# Fitting a minibinder to a Uma2 family endonuclease

The site on this Uma2 family endonuclease, from a Burkholderiales bacterium, posed a problem of mixed chemistry. Aromatic and aliphatic side chains lay among charged ones, and much of the surface was loop. A partner had to cover the greasy parts while satisfying the polar groups around them.

The target sequence, possibly one domain of the protein: MGAEGELERFRWTVTDYHRMVEVGLLDADARVELIDGEIVRMAPIGLLHADCVNRIGVRLARAVGDDAYLSFGNPVRLSQYDEPQPDLMLLAPRSSGYSQHAPGPEDVLLAIEVSDSTLRTDLRIKVPLYARTGVAEVWVIDVENERLLAFDQLEASTYVRQREAKAGTALSPHRLPTLSIAVADIFNWRGG

The starting binder, 63 residues with three helices: SSLEEIMDWIKKIAEGGLSRELAEVLKEILEKLKSESDRWIEEEREKAKRYIRLIEAILREYE

The two are predicted to dock like this:
Amino acid sequence: MGAEGELERFRWTVTDYHRMVEVGLLDADARVELIDGEIVRMAPIGLLHADCVNRIGVRLARAVGDDAYLSFGNPVRLSQYDEPQPDLMLLAPRSSGYSQHAPGPEDVLLAIEVSDSTLRTDLRIKVPLYARTGVAEVWVIDVENERLLAFDQLEASTYVRQREAKAGTALSPHRLPTLSIAVADIFNWRGG
Amino acid sequence: SSLEEIMDWIKKIAEGGLSRELAEVLKEILEKLKSESDRWIEEEREKAKRYIRLIEAILREYE
């Protein structure tokens, strides 16, 4: 007999969340995410975070061609309780894009989180979120330590491989091996 | 919690009057609290009771 009384907590669904935005109960301009049924306020965007996102975005836009669909700062519904807003995503290519059918977790080839002062939260909350919803690969850009942490190879809702890359090396997403990102290009704000 | 934050916003918005659309969403939240809270831990159930009373009072004044 399963535990009938297995205890739960309140959780907003993605449907609940959108209904609240529609009626003005949630500010449409609020920078929030839905994570495991909780509405979580996103950290303010600092200069280094914004610059890093821009550097990665330009590089990806020039490199992906038709191999992936690049998404900038858009939410993605990953489950009925999860709709995060990754800084960047590479989605499976579709000739018409995603205007008629929203992406799901199986469409996300790579999710990218730029962590400026948010590293602990991104590693403890966001990376496990992506793993348990089936996202193939996650890159966490650790701005303070100028490194890229890559998580892939899902097994039982966890990433079993973690790679670290720093300036002087390049990295490719597992599902896009011809797409190479030089780590130095992500952090090249120091004038050299 | 986000439920607590939403209830605080509901209190503030209700002071200015409810639109029909907002009242419909409050009814949806009310039904969610009533139908799901029996499965929650005791602390959360007690919060749900308070929120149910709050929403019911707001909806009564809207009528």
């Amino acid at each position: 007999m399963g535990a009938e009384g297995e205890l739960e907590r309140f959780r907003w669904t993605v449907t609940d969340y959108h209904r609240m935005v529609e009626v003005g109960l949630l500010d449409a301009d609020a920078r929030v995410e839905l994570i495991d049924g909780e509405i979580v306020r996103m950290a303010p965007i600092g200069l280094l975070h914004a610059d890093c996102v821009n550097r990665i975005g330009v590089r990806l836009a020039r490199a992906v061609g038709d191999d992936a669909y690049l998404s900038f700062g858009n939410p993605v519904r990953l489950s009925q309780y999860d709709e995060p807003q990754p800084d960047l995503m590479l989605l499976a290519p579709r000739s018409s894009g995603y205007s008629q059918h929203a992406p799901g977790p199986e469409d996300v080839l790579l999710a990218i989180e730029v962590s400026d002062s948010t590293l602990r939260t991104d590693l403890r909350i966001k990376v496990p979120l992506y793993a348990r919803t089936g996202v193939a690969e996650v890159w966490v850009i650790d701005v303070e330590n100028e490194r890229l942490l890559a998580f892939d190879q899902l097994e039982a809702s966890t990433y079993v491989r973690q790679r670290e890359a720093k300036a002087g090396t390049a990295l490719s997403p597992h599902r896009l091996p011809t797409l190479s990102i030089a780590v130095a290009d992500i952090f090249n704000w120091r004038g050299g | 919690s986000s439920l607590e934050e939403i209830m605080d916003w509901i209190k503030k918005i209700a002071e200015g009057g409810l639109s029909r659309e907002l009242a419909e969403v409050l009814k949806e939240i009310l039904e969610k609290l009533k139908s799901e809270s029996d499965r929650w831990i005791e602390e959360e159930r007690e919060k749900a009771k308070r929120y149910i009373r709050l929403i019911e009072a707001i909806l009564r004044e809207y009528e």

All structures and outcomes here came from computation, and none from experiment. Each round made one edit to the running best and was judged against it.

Round 1. Leu3Phe enlarged a residue in the binder's first helix that rested against the target's Phe10 and Trp12. The modelled interaction got weaker. Phenylalanine reached the same partners, so the contacts did not explain the loss, though a rigid ring may have fitted less comfortably.

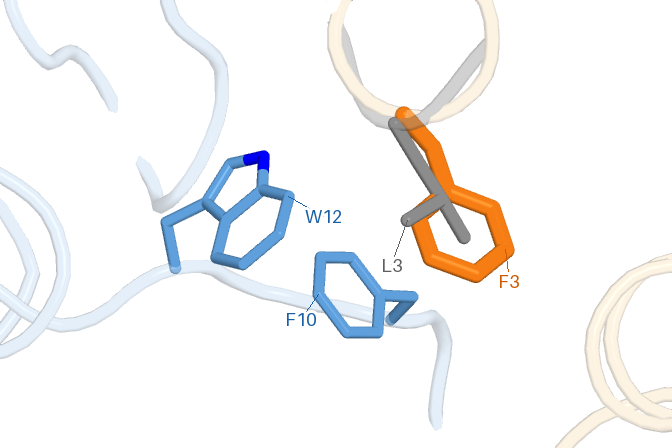
Leu3Phe beside the target's Phe10 and Trp12, with the old side chain gray, the new one orange and target residues blue, as in all the close-ups. The close-ups each come from a single predicted structure, whose polar contacts are dashed; some don't hold up in repeat predictions, and the text doesn't count them.

Round 2. Arg39Glu reversed a charge in the second helix, where arginine had both a salt bridge and a backbone-to-backbone hydrogen bond with the target's Glu8. The edit was predicted to be strongly deleterious. Glutamate only grazed Glu8, and the binder's Ile6 lost touch with the target's Leu25. Repulsion between the acids probably disrupted the backbone pairing.

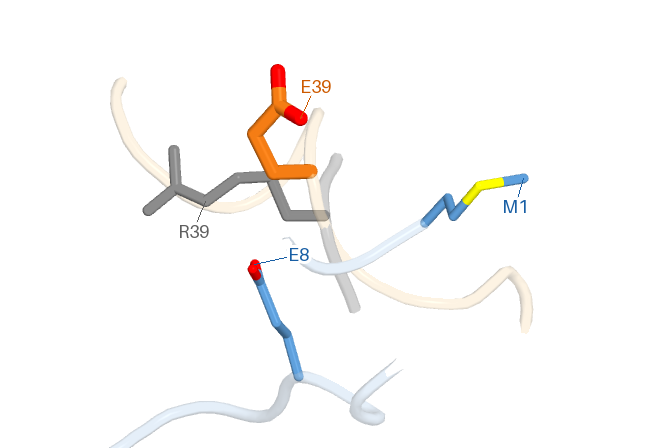
Arg39Glu with the target's Met1 and Glu8.

Round 3. Ile6Ser altered a first-helix residue nestled among the target's Trp12, Met20, Leu25, Leu26 and Ile39. By the score, it was far inferior. No reliable binding arrangement emerged, plausibly because a small polar side chain could not fill this hydrophobic patch.

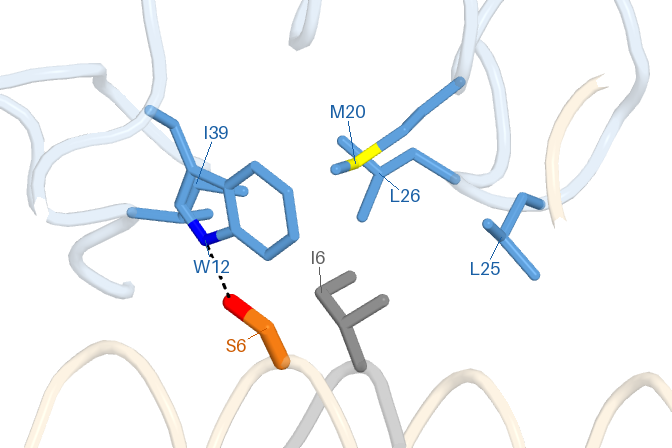
Ile6Ser among the target's Trp12, Met20, Leu25, Leu26 and Ile39.

Round 4. Ile6Glu put a longer, charged side chain into that same patch. The modelled interaction became much weaker, and the binder's placement was again uncertain. Stripping water from a carboxylate in greasy surroundings would be costly.

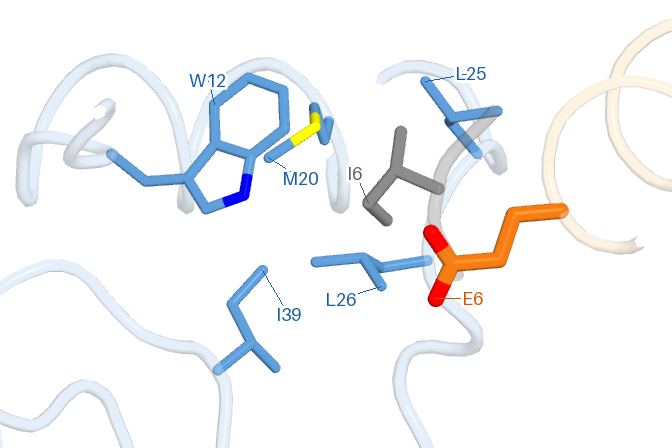
Ile6Glu, laid onto the earlier design's pose, with the target's Trp12, Met20, Leu25, Leu26 and Ile39.

Round 5. Leu22Ser shortened a second-helix residue that leaned on the target's Leu25. This variant was inferior by the score. Serine kept that contact and hydrogen-bonded to the backbone of the target's Val23, while the binder's Glu5 gained a salt bridge to the target's Arg41. The binder's Val25 and Leu26 now met the target's Leu25, but Ile6 left it, and Ser2 lost its hydrogen bonds to the target's Glu38. The rearrangement apparently cost more than it returned.

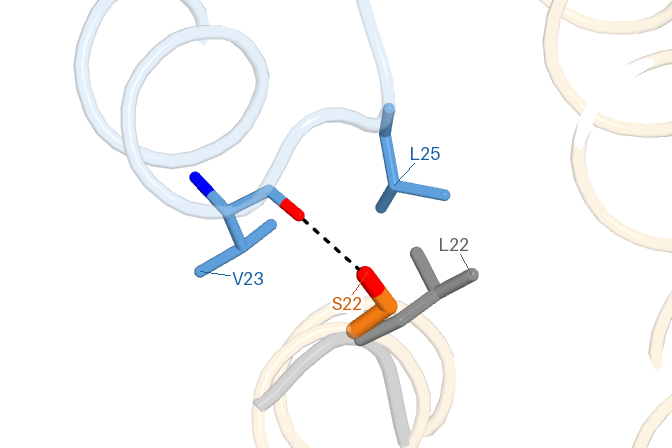
Leu22Ser near the target's Val23 and Leu25.

Round 6. Ser1Ala removed the hydroxyl from the binder's first residue, which only brushed the target's Glu38. The modelled interaction weakened sharply, and no dependable pose was found. So faint a contact did not account for this result.

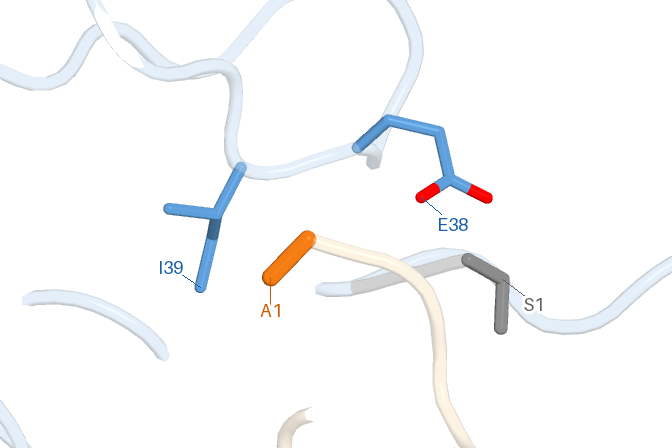
Ser1Ala, laid onto the earlier design's pose, near the target's Glu38 and Ile39.

Round 7. Ile13Lys introduced a charge in the first helix, where isoleucine lay against the target's Leu25. The modelled interaction got stronger, and this variant became the running best. Lysine hydrogen-bonded to the backbone of the target's Gly24. Its long, flexible chain probably suited the rim of the patch by delivering a donor to a loop carbonyl.

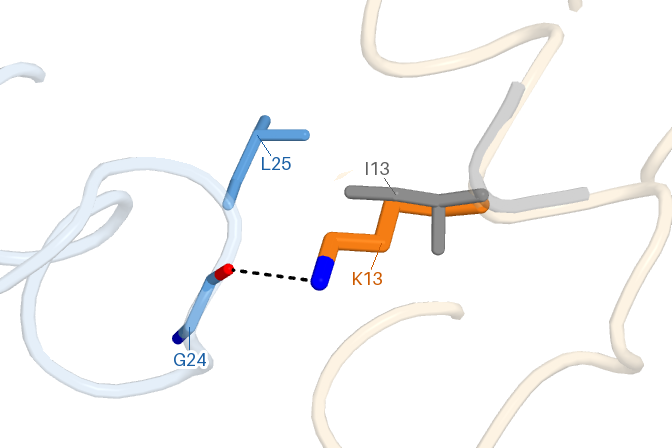
Ile13Lys with the target's Gly24 and Leu25.

Round 8. Lys13Arg exchanged that donor to the target's Gly24 for a bulkier one. The swap was predicted to be neutral, so lysine stayed. Arginine bonded to the backbones of the target's Gly24 and Leu25 and formed a salt bridge with its Asp27. Competition from water may have left the extra bonds with little net value.

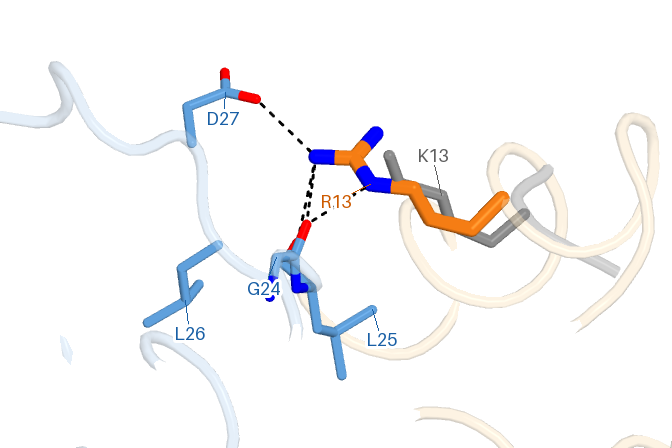
Lys13Arg beside the target's Gly24, Leu25, Leu26 and Asp27.

Round 9. Ile29Val trimmed a carbon from a second-helix residue in contact with the target's Trp12. The prediction was deleterious. Valine still touched the ring, but presumably covered it less snugly.

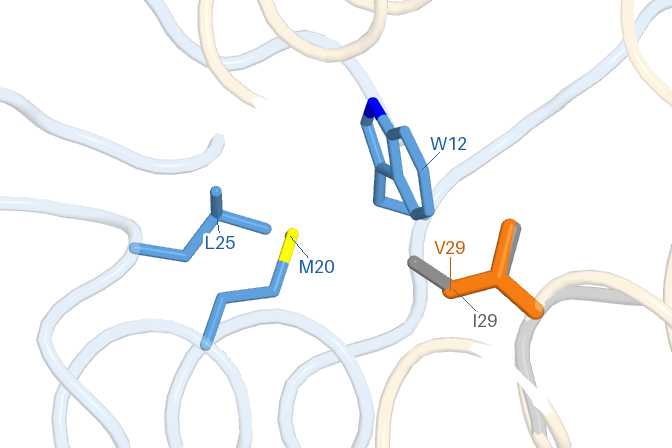
Ile29Val with the target's Trp12, Met20 and Leu25.

Round 10. Ile6Glu returned, now in the binder carrying Lys13, where isoleucine contacted the target's Trp12, Met20, Leu26 and Ile39. The result was far inferior by the score. Glutamate touched and hydrogen-bonded to Trp12 but abandoned the rest of the patch, and the binder's Ser2 lost its hydrogen bonds to the target's Trp12 and Glu38. Fresh contacts, from the binder's Trp9 to the target's Ile39 and from its Lys32 to Trp12, evidently could not replace the hydrophobic core.

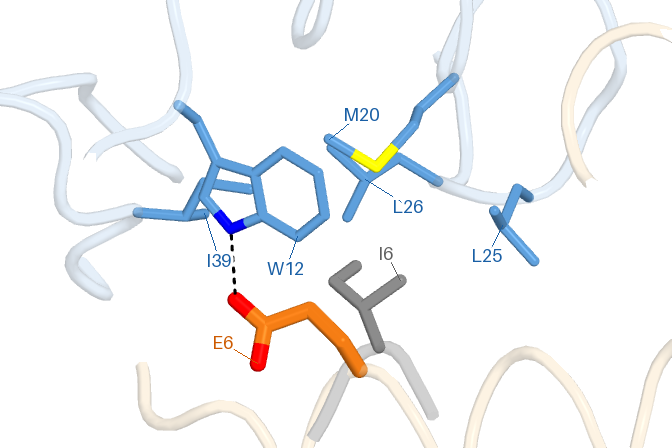
Ile6Glu amid the target's Trp12, Met20, Leu25, Leu26 and Ile39.

Round 11. Lys32Asp changed a second-helix residue that lay along the target's Phe10 and Asp16, formed a salt bridge with Asp16 and hydrogen-bonded to the backbone of its Arg11. The modelled interaction was much weaker, with no trustworthy pose. Aspartate probably lacked the reach, and it would bring negative charge toward another acid.

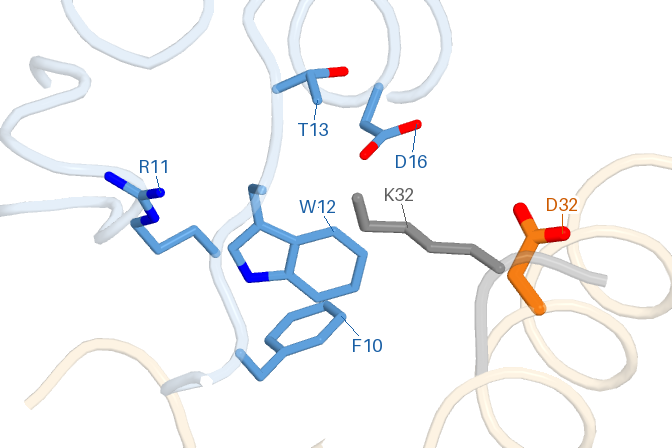
Lys32Asp with the target's Phe10, Arg11, Trp12, Thr13 and Asp16.

Round 12. Glu44Ile made a third-helix residue hydrophobic where it had rested on the target's Arg9. It was predicted to be highly deleterious, and the complex could not be placed with confidence. A branched hydrocarbon may have been a poor match for this polar stretch of loop.

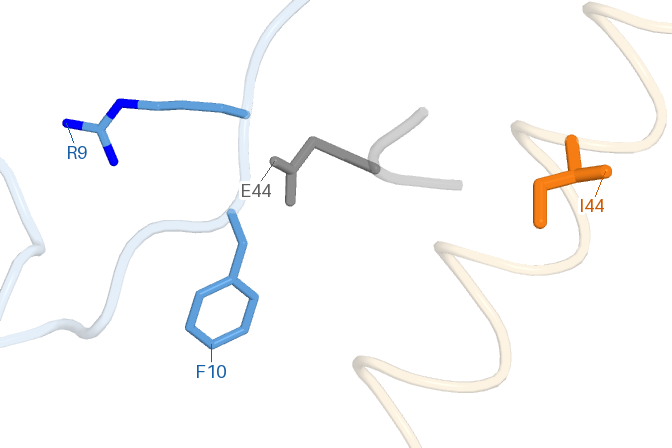
Glu44Ile, laid onto the earlier design's pose, beside the target's Arg9 and Phe10.

Round 13. Ile29Tyr set a large aromatic where isoleucine met the target's Trp12. By the score, this was greatly inferior, and the binding mode was unresolved. Crowding was the likely cause. Together with the valine result, it suggested a space closely matched to isoleucine.

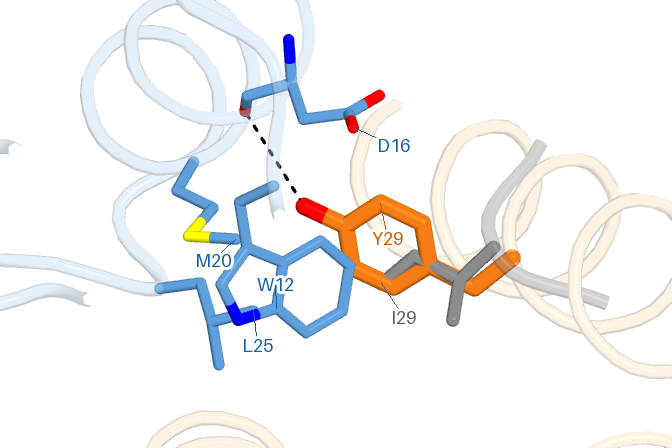
Ile29Tyr near the target's Trp12, Asp16, Met20 and Leu25.

Round 14. Ser2Val replaced a first-helix serine that nestled against the target's Glu38 and Ile39, hydrogen-bonding to Trp12, Glu38 and the backbone of Ile39. The modelled interaction got far weaker, leaving no convincing pose. Valine had no hydroxyl to sustain that network, and its branch may also have been too bulky.

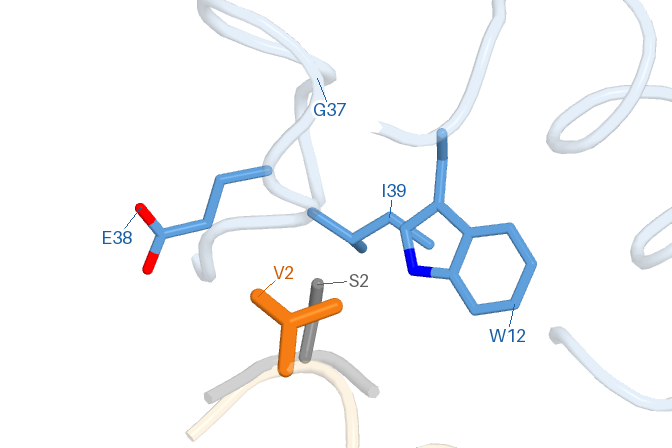
Ser2Val with the target's Trp12, Gly37, Glu38 and Ile39.

Round 15. Glu44Asp shortened the acid that rested on the target's Arg9. The edit was predicted to be beneficial and joined Lys13 in the running best. Aspartate lay against the target's Phe10 and hydrogen-bonded to its backbone, and the binder's Lys32 reached the target's Trp12. Meanwhile, the binder's Arg39 lost its salt bridge to the target's Glu8, and Trp40 left the target's Arg9. The shorter chain seemed to position its carboxylate well enough to outweigh those losses.

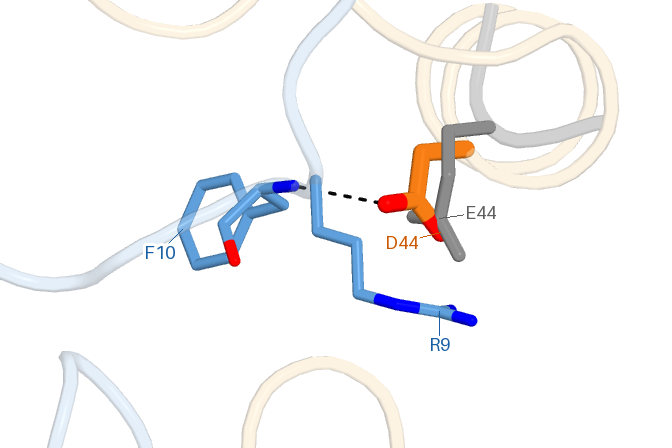
Glu44Asp beside the target's Arg9 and Phe10.

Round 16. Trp9Leu shrank a first-helix residue that by then leaned only on the target's Leu26. The variant was superior by the score and became the running best. Leucine scarcely reached the target's Leu25 and Leu26, while the binder's Trp40 regained contact with the target's Arg9. The local contacts did not explain the gain, though shedding bulk may have let the binder settle differently.

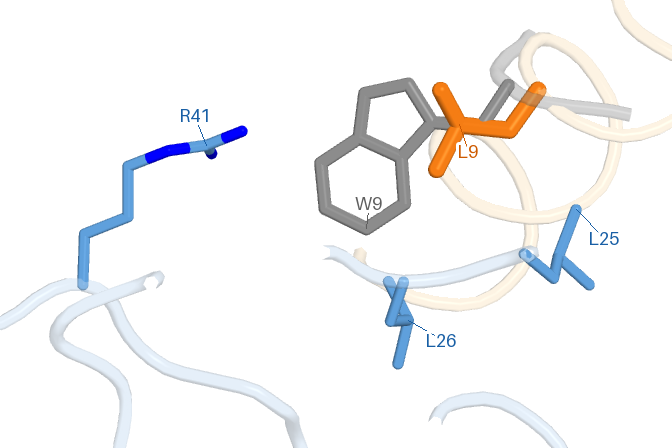
Trp9Leu near the target's Leu25, Leu26 and Arg41.

Round 17. Glu21Lys flipped the charge of a second-helix residue touching the target's Val23. The modelled interaction was essentially unchanged, and glutamate was retained. Lysine made the same contact, suggesting that charge mattered little there.

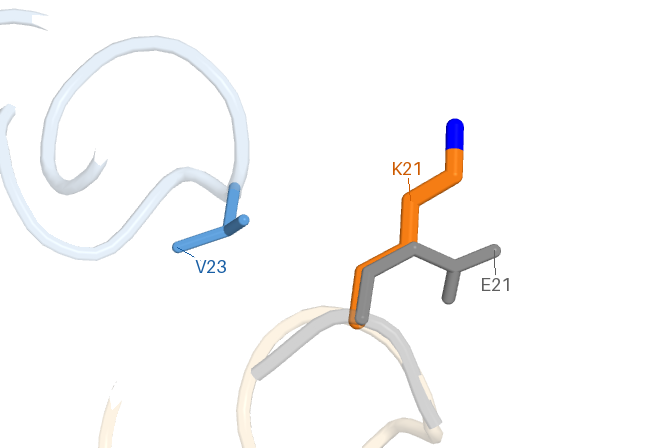
Glu21Lys next to the target's Val23.

The best design overall was Trp9Leu/Ile13Lys/Glu44Asp. It had a confidently predicted interface and was far superior to the start by the score.

Its sequence: SSLEEIMDLIKKKAEGGLSRELAEVLKEILEKLKSESDRWIEEDREKAKRYIRLIEAILREYE

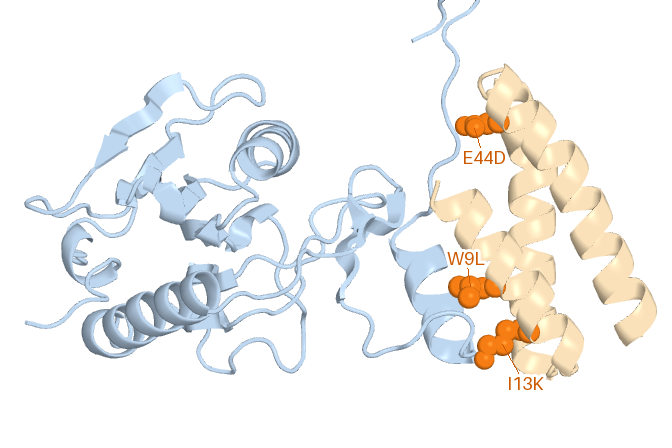
The final complex, with the target pale blue, the binder pale orange and the side chains that differ from the start as orange spheres.

The predictions favored a closely fitted aliphatic center. The binder's Ile6 covered the target's patch around Trp12 and Met20, with Leu3, Leu22 and Ile29 nearby. Polar replacements at binder positions 6 and 22, aromatics at 3 and 29, and a smaller residue at 29 were all disfavored. Position 9 did better with leucine than with tryptophan.

Around that center, the predictions favored polar side chains able to reach the target's backbone: a small hydroxyl at binder position 2, a long cation at 13 and a short acid at 44. The binder's Lys32 also paired with the target's Asp16, while Arg39 and Ile41 held the target's Glu8 through backbone hydrogen bonds. The changes to avoid were acids at binder positions 32 and 39, branched hydrocarbons at 2 and 44 and, for unexplained reasons, alanine in place of Ser1. Position 21 accepted either charge.